# Designing an antibody Fv against a Rieske domain-containing protein from Cytophagales

Target sequence: MDRKQFIKACGISCLGLSTATFSLSGCASVYSVQGSVSDKTISFPKESFFETKKSGEKIARQVVVVNVDNLKFPVAVYDDGNDKYTAVWLKCSHQGNEVSVHGDSLSCSAHGSAYDRSGKVTKGPAKEDLRKFNVRSDETTIFIQLA

Starting Fv, with each chain numbered sequentially: VH: EVQLQQSGPELVQPGASVKISCKTSGYISLVLWFHWVKQSHGKSLEWIGGIRPLGGITSYKQSFKDKATLTVDKSSSTAYMELNSLTSEDSAVYYCATGTTAYWGQGTLVTVSA VL: DILLTQSPAILSVSPGERVSFSCRASQSVENYLHWFQQRINGSPRLLIEYATNLASGIPSRFSGSGSGTDFTLTINSVESEDIADYYCQQMYSRTLTFGSGTKLEIK

Predicted complex (target, then binder):
């Protein structure tokens, strides 16, 4: 189950793949956000790590998927606590297929390679870790350094 | 820019408790961590712990787990640290800082004397 | 806990000189290393975040370099207002730690 919208094989929603975010109580799903790009840096709001329900209740997220117009694959960003974040590019290190986010684990649907939330290989056929990006933040914004 | 205003100096007896406040100059993000730091006279900075307002999630240095209690009041944008069972070893300046440690309070002097 | 070792404990230089502060971590902290200035009777002031990024409002004579375990803070041309203690701090682990500091003195 990936962080994308309803059209993939998940049985809970039919909306498009690229922009919608969903909670999949019976299927794992991941909130996604559009990142802004400037000078090799992706930025997105730190408040992406919580959701405000219609009731006003706020619910924390541990991972956010950041979509970027000029990257073929999105970036998964994990909240590690203490304002530390880990950014992992969702491009499989085996053959460059899309990687899906399942809570604290990452997997490639093409050949079954798996990774932990730091991008380290946990199951082959992949032999290399996923690409990580340096992350910094201020009081409102998270910055992913592409180069 | 975030400004942090801490409560004033405390003179207390051994065995007492003290609660130090740290008020922000406005809105704080619910996912922005606040940190507390101890500095004994003439010594280095020592991290005590941090708190994320959303969910009241705390992280403590092991040596402070039984000494310090961190809380936050989201409605007043104020973080608190309570120190219990005070001894002379607890006499120090205590700072609050934001999660990236970019903004620091002015410090609160705690003096524990017989 | 990740130990941060700062050296030397004291630097004594003349105005206008270039000075460098060393911070070594007991294990890799990647780029999660920050530098702070603390003047007498003052609060810590962030100088460099994430090893190399100059903090807002900090003069360009300050710079940071390094990654992993070896980090350097540099003041290109020391000014009298730079008299202070300087600390490194890691934010890589769940337990944040500070170095013991380096005192900068101006001759």
């Amino acid at each position: 189950m990936d962080r994308k919208q309803f059209i993939k094989a998940c049985g809970i929603s039919c909306l498009g793949l690229s922009t919608a975010t969903f909670s999949l109580s019976g299927c794992a799903s991941v909130y996604s956000v559009q990142g802004s790009v400037s000078d090799k840096t992706i930025s997105f709001p730190k408040e992406s790590f919580f959701e405000t329900k219609k009731s006003g209740e706020k619910i924390a997220r541990q991972v956010v998927v950041v979509n970027v117009d000029n990257l073929k694959f999105p970036v998964a960003v994990y909240d590690d606590g203490n304002d530390k974040y880990t950014a992992v590019w969702l491009k499989c290190s085996h053959q460059g297929n899309e990687v899906s986010v399942h809570g604290d684990s990452l997997s490639c649907s093409a050949h079954g390679s798996a990774y932990d939330r730091s991008g380290k290989v946990t199951k082959g056929p992949a032999k290399e870790d996923l690409r990580k990006f340096n992350v910094r933040s201020d009081e409102t914004t998270i910055f992913i350094q592409l180069a | 820019e975030v400004q942090l205003q801490q409560s004033g100096p405390e003179l207390v007896q051994p065995g007492a408790s003290v609660k130090i406040s740290c008020k922000t100059s406005g809105y704080i993000s619910l996912v922005l961590w606040f940190h507390w730091v101890k500095q004994s006279h003439g010594k280095s900075l020592e991290w005590i712990g941090g708190i994320r307002p959303l969910g009241g999630i705390t992280s403590y240095k092991q040596s402070f787990k039984d000494k310090a209690t961190l809380t936050v009041d989201k409605s007043s944008s104020t973080a608190y640290m309570e120190l219990n069972s005070l001894t002379s070893e607890d006499s120090a300046v205590y700072y609050c800082a934001t999660g990236t440690t970019a903004y620091w309070g002015q410090g609160t002097l705690v003096t524990v004397s017989a | 806990d990740i130990l941060l070792t700062q050296s030397p404990a004291i630097l004594s230089v003349s105005p206008g000189e270039r000075v460098s502060f060393s911070c070594r971590a007991s294990q890799s902290v990647e780029n999660y290393l920050h530098w702070f200035q603390q003047r007498i009777n003052g609060s810590p002031r962030l100088l460099i975040e994430y090893a190399t990024n100059l903090a807002s409002g900090i003069p360009s004579r300050f710079s940071g370099s390094g990654s992993g375990t070896d980090f350097t803070l540099t003041i290109n041309s020391v000014e009298s207002e730079d008299i202070a203690d300087y600390y490194c701090q890691q934010m890589y682990s769940r337990t944040l730690t500070f170095g013991s500091g380096t005192k900068l003195e101006i001759k």

Every complex described here is a computer model, and every binding outcome is a prediction, not a measurement.

## 1. Heavy-chain S29K and G99N

Heavy-chain S29, in CDR-H1, grazes the target's E47, F50 and E139, while G99, in CDR-H3, lightly touches target D83. Do S29K and G99N leave binding intact?

No, they are predicted to impair it severely, and the starting design remains the running best. The variant has no reliable pose from which to read contacts. Both mutations add bulk beside the target, so crowding is plausible, but neither can be singled out.

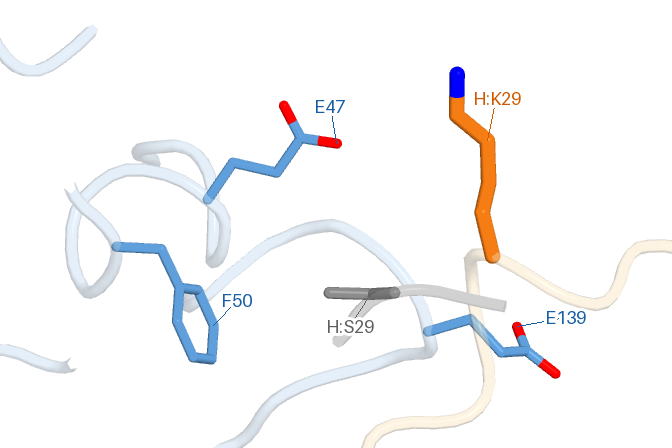
Heavy-chain S29K near target E47, F50 and E139, with the old side chain gray, the new one orange and target residues blue. In every panel, a dashed line is a polar contact in that particular model; the text goes by what most predictions agree on, which may be fewer bonds.

## 2. Heavy-chain Y103F with light-chain Y50F and S93E

Heavy-chain Y103 rests against target E139. Light-chain Y50, in CDR-L2, lies against target R136 and hydrogen-bonds to the backbone of S137, while light-chain S93 brushes target N82. What do Y103F, Y50F and S93E do to affinity?

They lower predicted affinity sharply and are dropped. The modeled placement of the Fv becomes uncertain. Phenylalanine lacks the hydroxyl that light-chain Y50 offers the target backbone, and light-chain E93 brings negative charge toward an already acidic loop. Either could contribute.

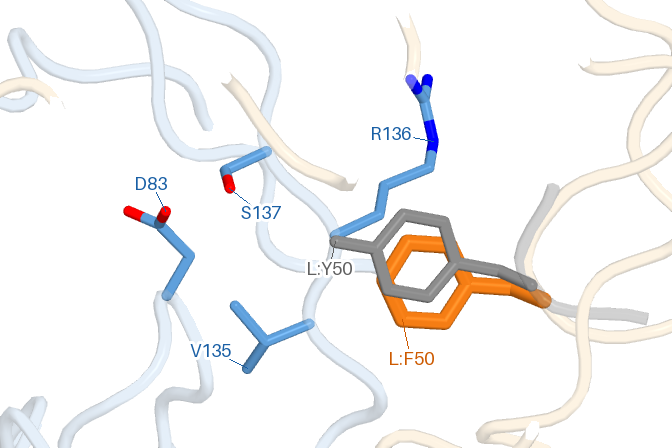
Light-chain Y50F, overlaid on the earlier design's pose, with target D83, V135, R136 and S137.

## 3. Heavy-chain G99T and light-chain Y92M

Heavy-chain G99 just reaches target D83, and light-chain Y92, in CDR-L3, leans on target K84. How do G99T and Y92M rate as modifications?

Very harmful, most likely: predicted binding falls far below the running best, with no dependable pose. Branched threonine may fit heavy-chain position 99 poorly, as asparagine may have in variant 1. Methionine also removes a flat ring suited to the long side chain of target K84.

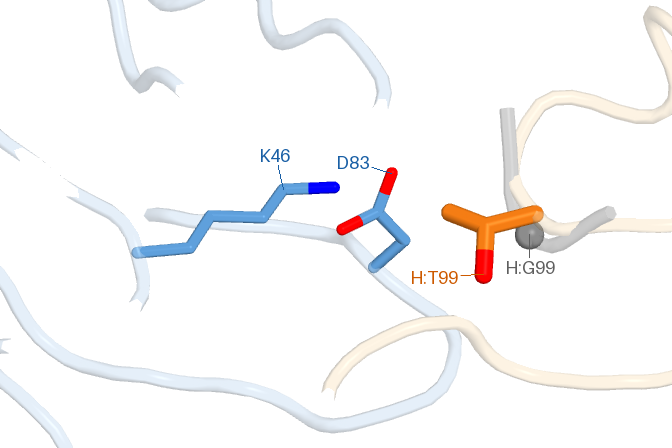
Heavy-chain G99T with target K46 and D83.

## 4. Heavy-chain L54D and light-chain E30Q

Heavy-chain L54, in CDR-H2, nestles against target F50, K58 and A60. Light-chain E30, in CDR-L1, forms a salt bridge with target K132. How would L54D and E30Q change the interaction?

They would weaken it greatly, according to the prediction, so neither is kept. No convincing complex emerges. Aspartate puts charge on a largely nonpolar patch and glutamine cannot form a salt bridge, so both are plausible causes.

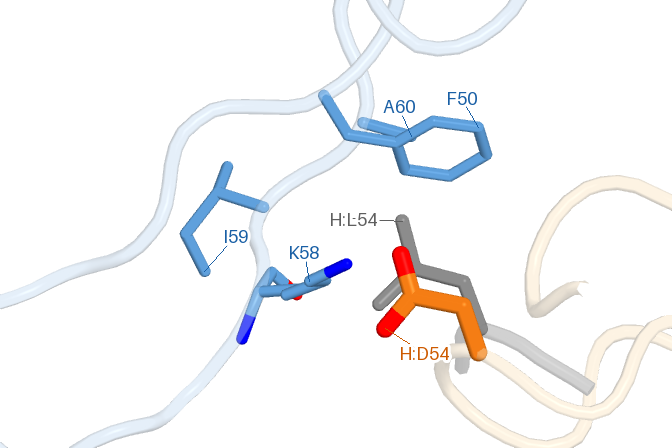
Heavy-chain L54D with target F50, K58, I59 and A60.

## 5. Heavy-chain T100R and light-chain N53F

Heavy-chain T100, in CDR-H3, makes only glancing contact with target D83 and S137. Light-chain N53, in CDR-L2, skims target R136. Are T100R and N53F favorable or unfavorable?

Favorable in the prediction, and this variant becomes the running best. Heavy-chain R100 lies against target D83, S137 and D138 and hydrogen-bonds to the S137 backbone. Light-chain F53 settles against target R136. Elsewhere, heavy-chain H35 gains a hydrogen bond to target D83, while heavy-chain L30 loses contact with target F50.

A long, positive side chain suits these acidic surroundings, and an aromatic ring is a good partner for the target's arginine. The gain may come from either mutation or both.

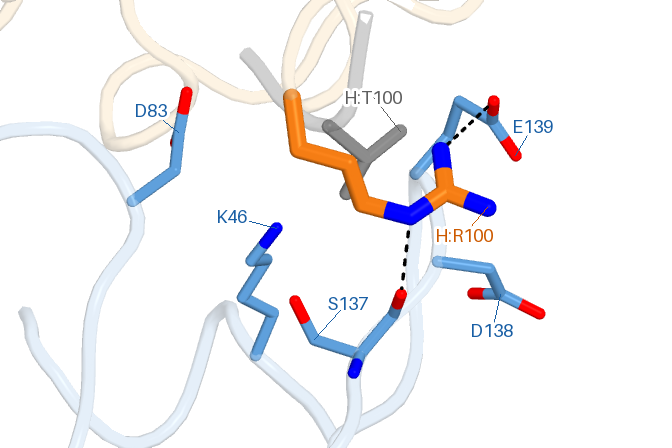
Heavy-chain T100R with target K46, D83, S137, D138 and E139.

## 6. Light-chain Y32N and Y50F

Light-chain Y32, in CDR-L1, rests on target K84 and hydrogen-bonds to the backbone of Y85. Light-chain Y50 does much the same with target R136 and S137. Is the Y32N, Y50F variant a stronger binder than the running best?

No, it is predicted to be far weaker, and its pose is unreliable. Removing both tyrosine hydroxyls and one ring probably loosens the light chain's hold. Y50F has now appeared in two large losses, though never alone.

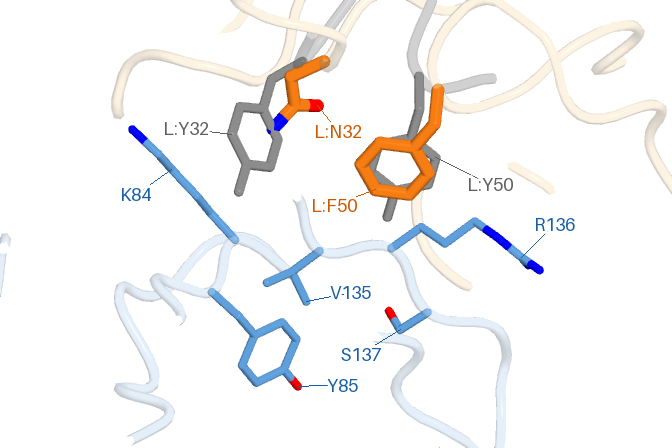
Light-chain Y50F and Y32N with target K84, Y85, V135, R136 and S137.

## 7. Heavy-chain W33R and light-chain Y50W

Heavy-chain W33, in CDR-H1, covers target G81, N82 and D83, and its backbone hydrogen-bonds to D83. Light-chain Y50 contacts target R136 and the S137 backbone. Do W33R and Y50W leave binding intact?

No, they impair predicted binding and are set aside. Heavy-chain R33 touches and hydrogen-bonds to target N82 but gives up G81 and D83, and heavy-chain H35 loses its hold on target N82 and D83. Light-chain W50 lies against target R136 and S137, with its hydrogen bond shifted to the V135 backbone.

Since tryptophan preserves much of the light-chain tyrosine's role, poorer coverage of the target's 81–83 loop seems the likelier cause.

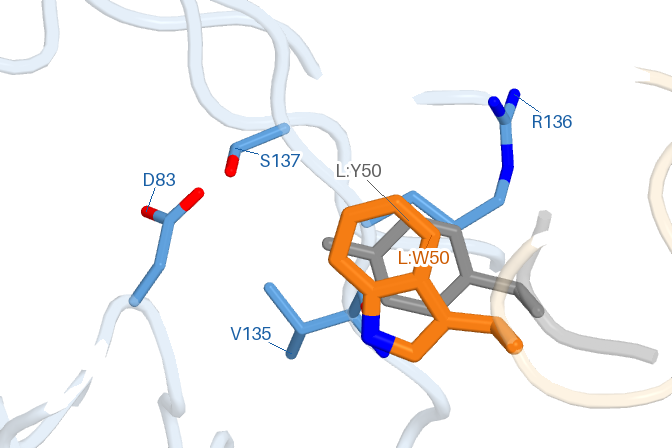
Light-chain Y50W with target D83, V135, R136 and S137.

## 8. Heavy-chain Y103K and light-chain Y32W

In the running best, heavy-chain Y103 both touches and hydrogen-bonds to target E139. Light-chain Y32 engages target K84 and the Y85 backbone. What do Y103K and Y32W do to affinity?

They leave predicted affinity about unchanged, so the running best stands. Heavy-chain K103 only brushes target E139 despite their opposite charges. Light-chain W32 stays against target K84 without the hydrogen bond, and heavy-chain H35 and R100 lose contacts with target D83. This suggests that neither tyrosine's hydrogen bond is essential and that another aromatic ring can serve beside target K84.

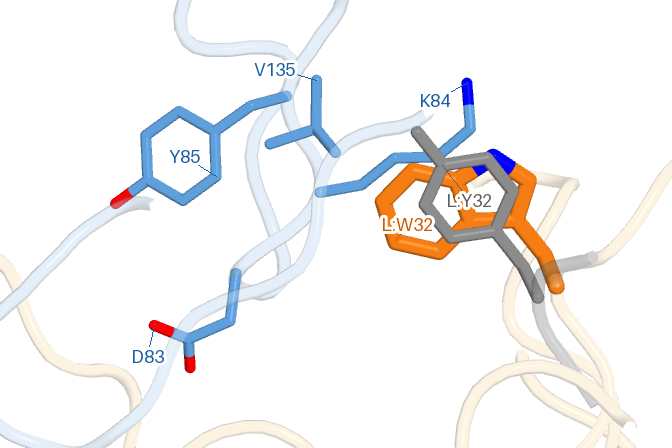
Light-chain Y32W with target D83, K84, Y85 and V135.

## 9. Light-chain Y32D and L96I

Light-chain Y32 meets target K84 and Y85, while L96, in CDR-L3, presses against target N82. How do Y32D and L96I rate as modifications?

Harmful, most likely: predicted binding drops, and neither is kept. Light-chain D32 forms a salt bridge with target K84, but light-chain I96 makes no lasting target contact. Heavy-chain R100 lets go of target S137 and D138 and hydrogen-bonds to the D83 backbone instead, while heavy-chain S59 gains a hydrogen bond to target N82. The new polar contacts apparently cannot make up for the lost fit.

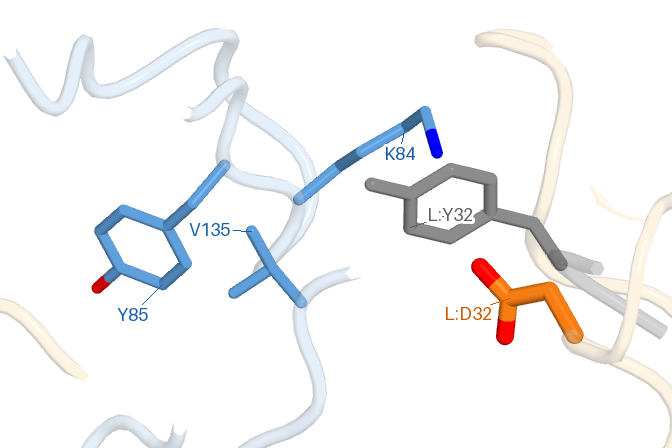
Light-chain Y32D with target K84, Y85 and V135.

## 10. Heavy-chain L32G and light-chain Y32R

Heavy-chain L32, in CDR-H1, touches target K46 and E139. Light-chain Y32 lies along target K84 and bonds to the Y85 backbone. How would L32G and Y32R change the interaction?

They would be expected to weaken it severely, and the running best holds. The model finds no trustworthy arrangement. Arginine could repel target K84, while glycine may make CDR-H1 too flexible. Of the replacements for light-chain Y32, only the aromatic one appears in a variant that maintains predicted binding.

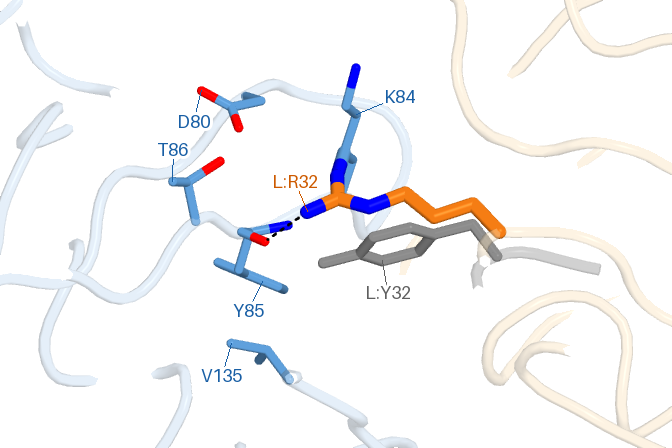
Light-chain Y32R with target D80, K84, Y85, T86 and V135.

## 11. Heavy-chain S29G with light-chain R94L and T95L

Heavy-chain S29 grazes target E47, F50 and E139. In CDR-L3, the backbone of light-chain R94 hydrogen-bonds to target N82, and light-chain T95 has no consistent contact. Are S29G, R94L and T95L favorable or unfavorable?

Unfavorable in the prediction, so none carries forward. Light-chain L94 keeps the backbone hydrogen bond and rests on target G81 and N82, with light-chain L95 just reaching N82. Heavy-chain G29 has no stable contact, and heavy-chain W33 and H35 each lose an interaction with target D83. Trading positive charge for nonpolar bulk may suit this acidic loop poorly.

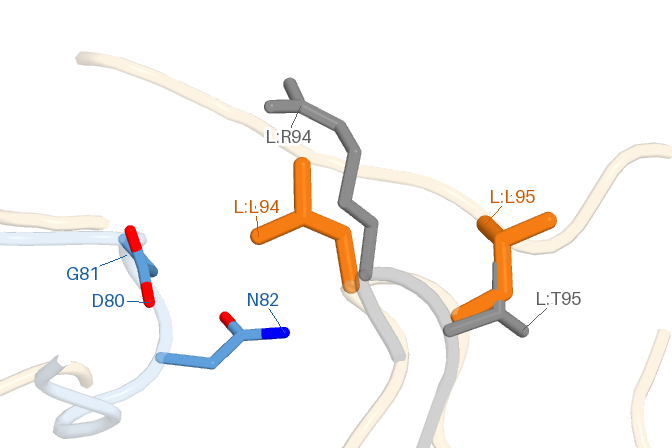
Light-chain R94L and T95L with target D80, G81 and N82.

## 12. Heavy-chain L32S and H35T with light-chain M91R

Heavy-chain L32 touches target K46 and E139, while heavy-chain H35 contacts target N82 and hydrogen-bonds to D83. Light-chain M91, in CDR-L3, only skims target N82, D83 and K84. Is the L32S, H35T, M91R variant a stronger binder than the running best?

Yes, it is predicted to be stronger and becomes the running best. Light-chain R91 hydrogen-bonds to the backbones of target N82 and D83, and the backbone of light-chain Y92 gains a bond to target K84. Heavy-chain S32 hydrogen-bonds to target K46, heavy-chain T35 just brushes target N82, and heavy-chain Y103 loses its bond to target E139.

Arginine is well suited to backbone carbonyls, and the smaller threonine may give it room, though the three effects cannot be separated.

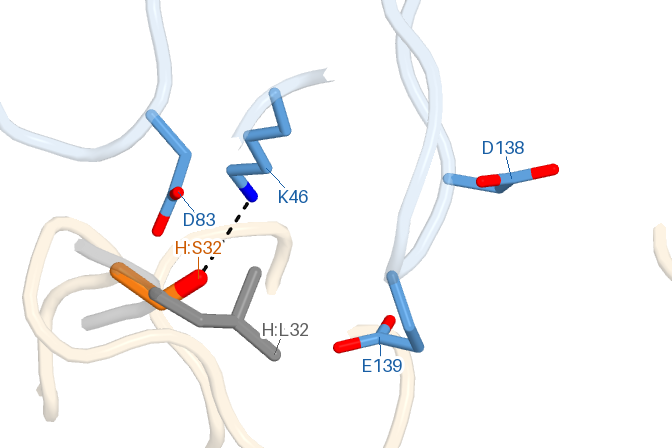
Heavy-chain L32S with target K46, D83, D138 and E139.

## 13. Heavy-chain F34Y and G99A

Heavy-chain F34, in CDR-H1, makes no regular contact with the target. The backbone of heavy-chain G99 now hydrogen-bonds to target D83. Do F34Y and G99A leave binding intact?

Yes, and they are predicted to improve it, giving a new running best. Heavy-chain Y34 also stays clear of the target, and A99 lightly touches target D83 and E139. The backbone of heavy-chain R100 now bonds to target D83, and heavy-chain Y103 regains its bond to target E139. However, heavy-chain R100 comes close to the like-charged target K46. Heavy-chain S32 loses its bond to K46, and light-chain R91 its bond to the target's D83 backbone.

These mixed changes do not clearly explain the gain. Alanine may steady CDR-H3 while fitting where asparagine and threonine perhaps could not.

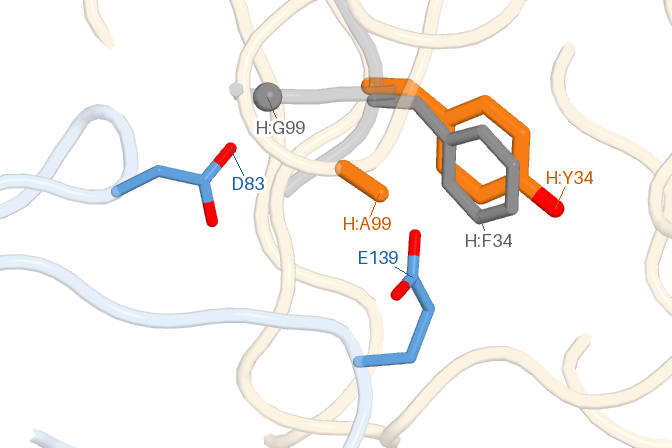
Heavy-chain G99A and F34Y with target D83 and E139.

## 14. Heavy-chain V31M with light-chain N31L and R91Y

Heavy-chain V31 sits against target K46, F49 and F50, and light-chain N31 against target N134. Light-chain R91 hydrogen-bonds to the target's N82 backbone and rests on D83. What do V31M, N31L and R91Y do to affinity?

They lower predicted affinity and are not kept. Heavy-chain M31 retains the same partners, but light-chain L31 only grazes target N134, and light-chain Y91 contacts target K84 instead of N82 and D83. Heavy-chain R100 moves away from target K46 and loses its contacts with D83. Heavy-chain I28 and S29 gain contacts with target E139, which apparently do not offset the looser grip on the target's 81–83 loop.

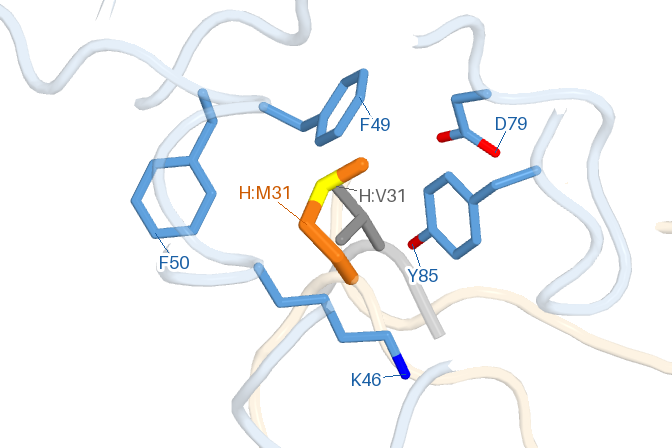
Heavy-chain V31M with target K46, F49, F50, D79 and Y85.

## The best design

Variant 13 is the best overall, with a confidently modeled interface and predicted binding far better than the start. It carries heavy-chain L32S, F34Y, H35T, G99A and T100R, plus light-chain N53F and M91R.

Final sequence: VH: EVQLQQSGPELVQPGASVKISCKTSGYISLVSWYTWVKQSHGKSLEWIGGIRPLGGITSYKQSFKDKATLTVDKSSSTAYMELNSLTSEDSAVYYCATARTAYWGQGTLVTVSA VL: DILLTQSPAILSVSPGERVSFSCRASQSVENYLHWFQQRINGSPRLLIEYATFLASGIPSRFSGSGSGTDFTLTINSVESEDIADYYCQQRYSRTLTFGSGTKLEIK

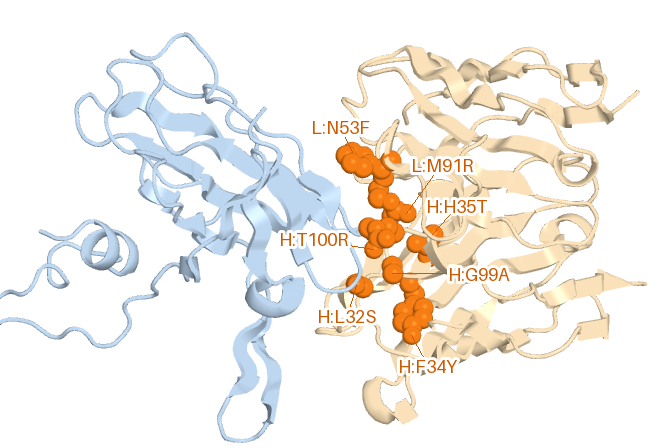
The final complex, with the target pale blue, the binder pale orange and side chains that differ from the start as orange spheres.

## What this target wants from a binder

Every variant combines mutations, so preferences at single positions are inferences.

Around the target's acidic D79–D83 stretch, the predictions favor a broad ring at heavy-chain W33, leucine at light-chain L96, and arginines. Heavy-chain R52 pairs with target D79, while light-chain R91 and R94 bond to the target backbone. Heavy-chain R100 links this stretch to target S137 and D138, and forms a salt bridge with E139 in the final model.

Beside target K84 and R136, they favor aromatic rings: light-chain Y32 and Y92 for the lysine, and Y50 and F53 for the arginine. The target's F50 patch appears to suit nonpolar heavy-chain V31 and L54, and target K132 an acidic partner at light-chain E30.

The predictions favor keeping heavy-chain position 99 no larger than alanine. They also favor avoiding charge at heavy-chain 54, nonaromatic residues at light-chain 32, phenylalanine at light-chain 50, and changes that give up coverage of target N82 and D83.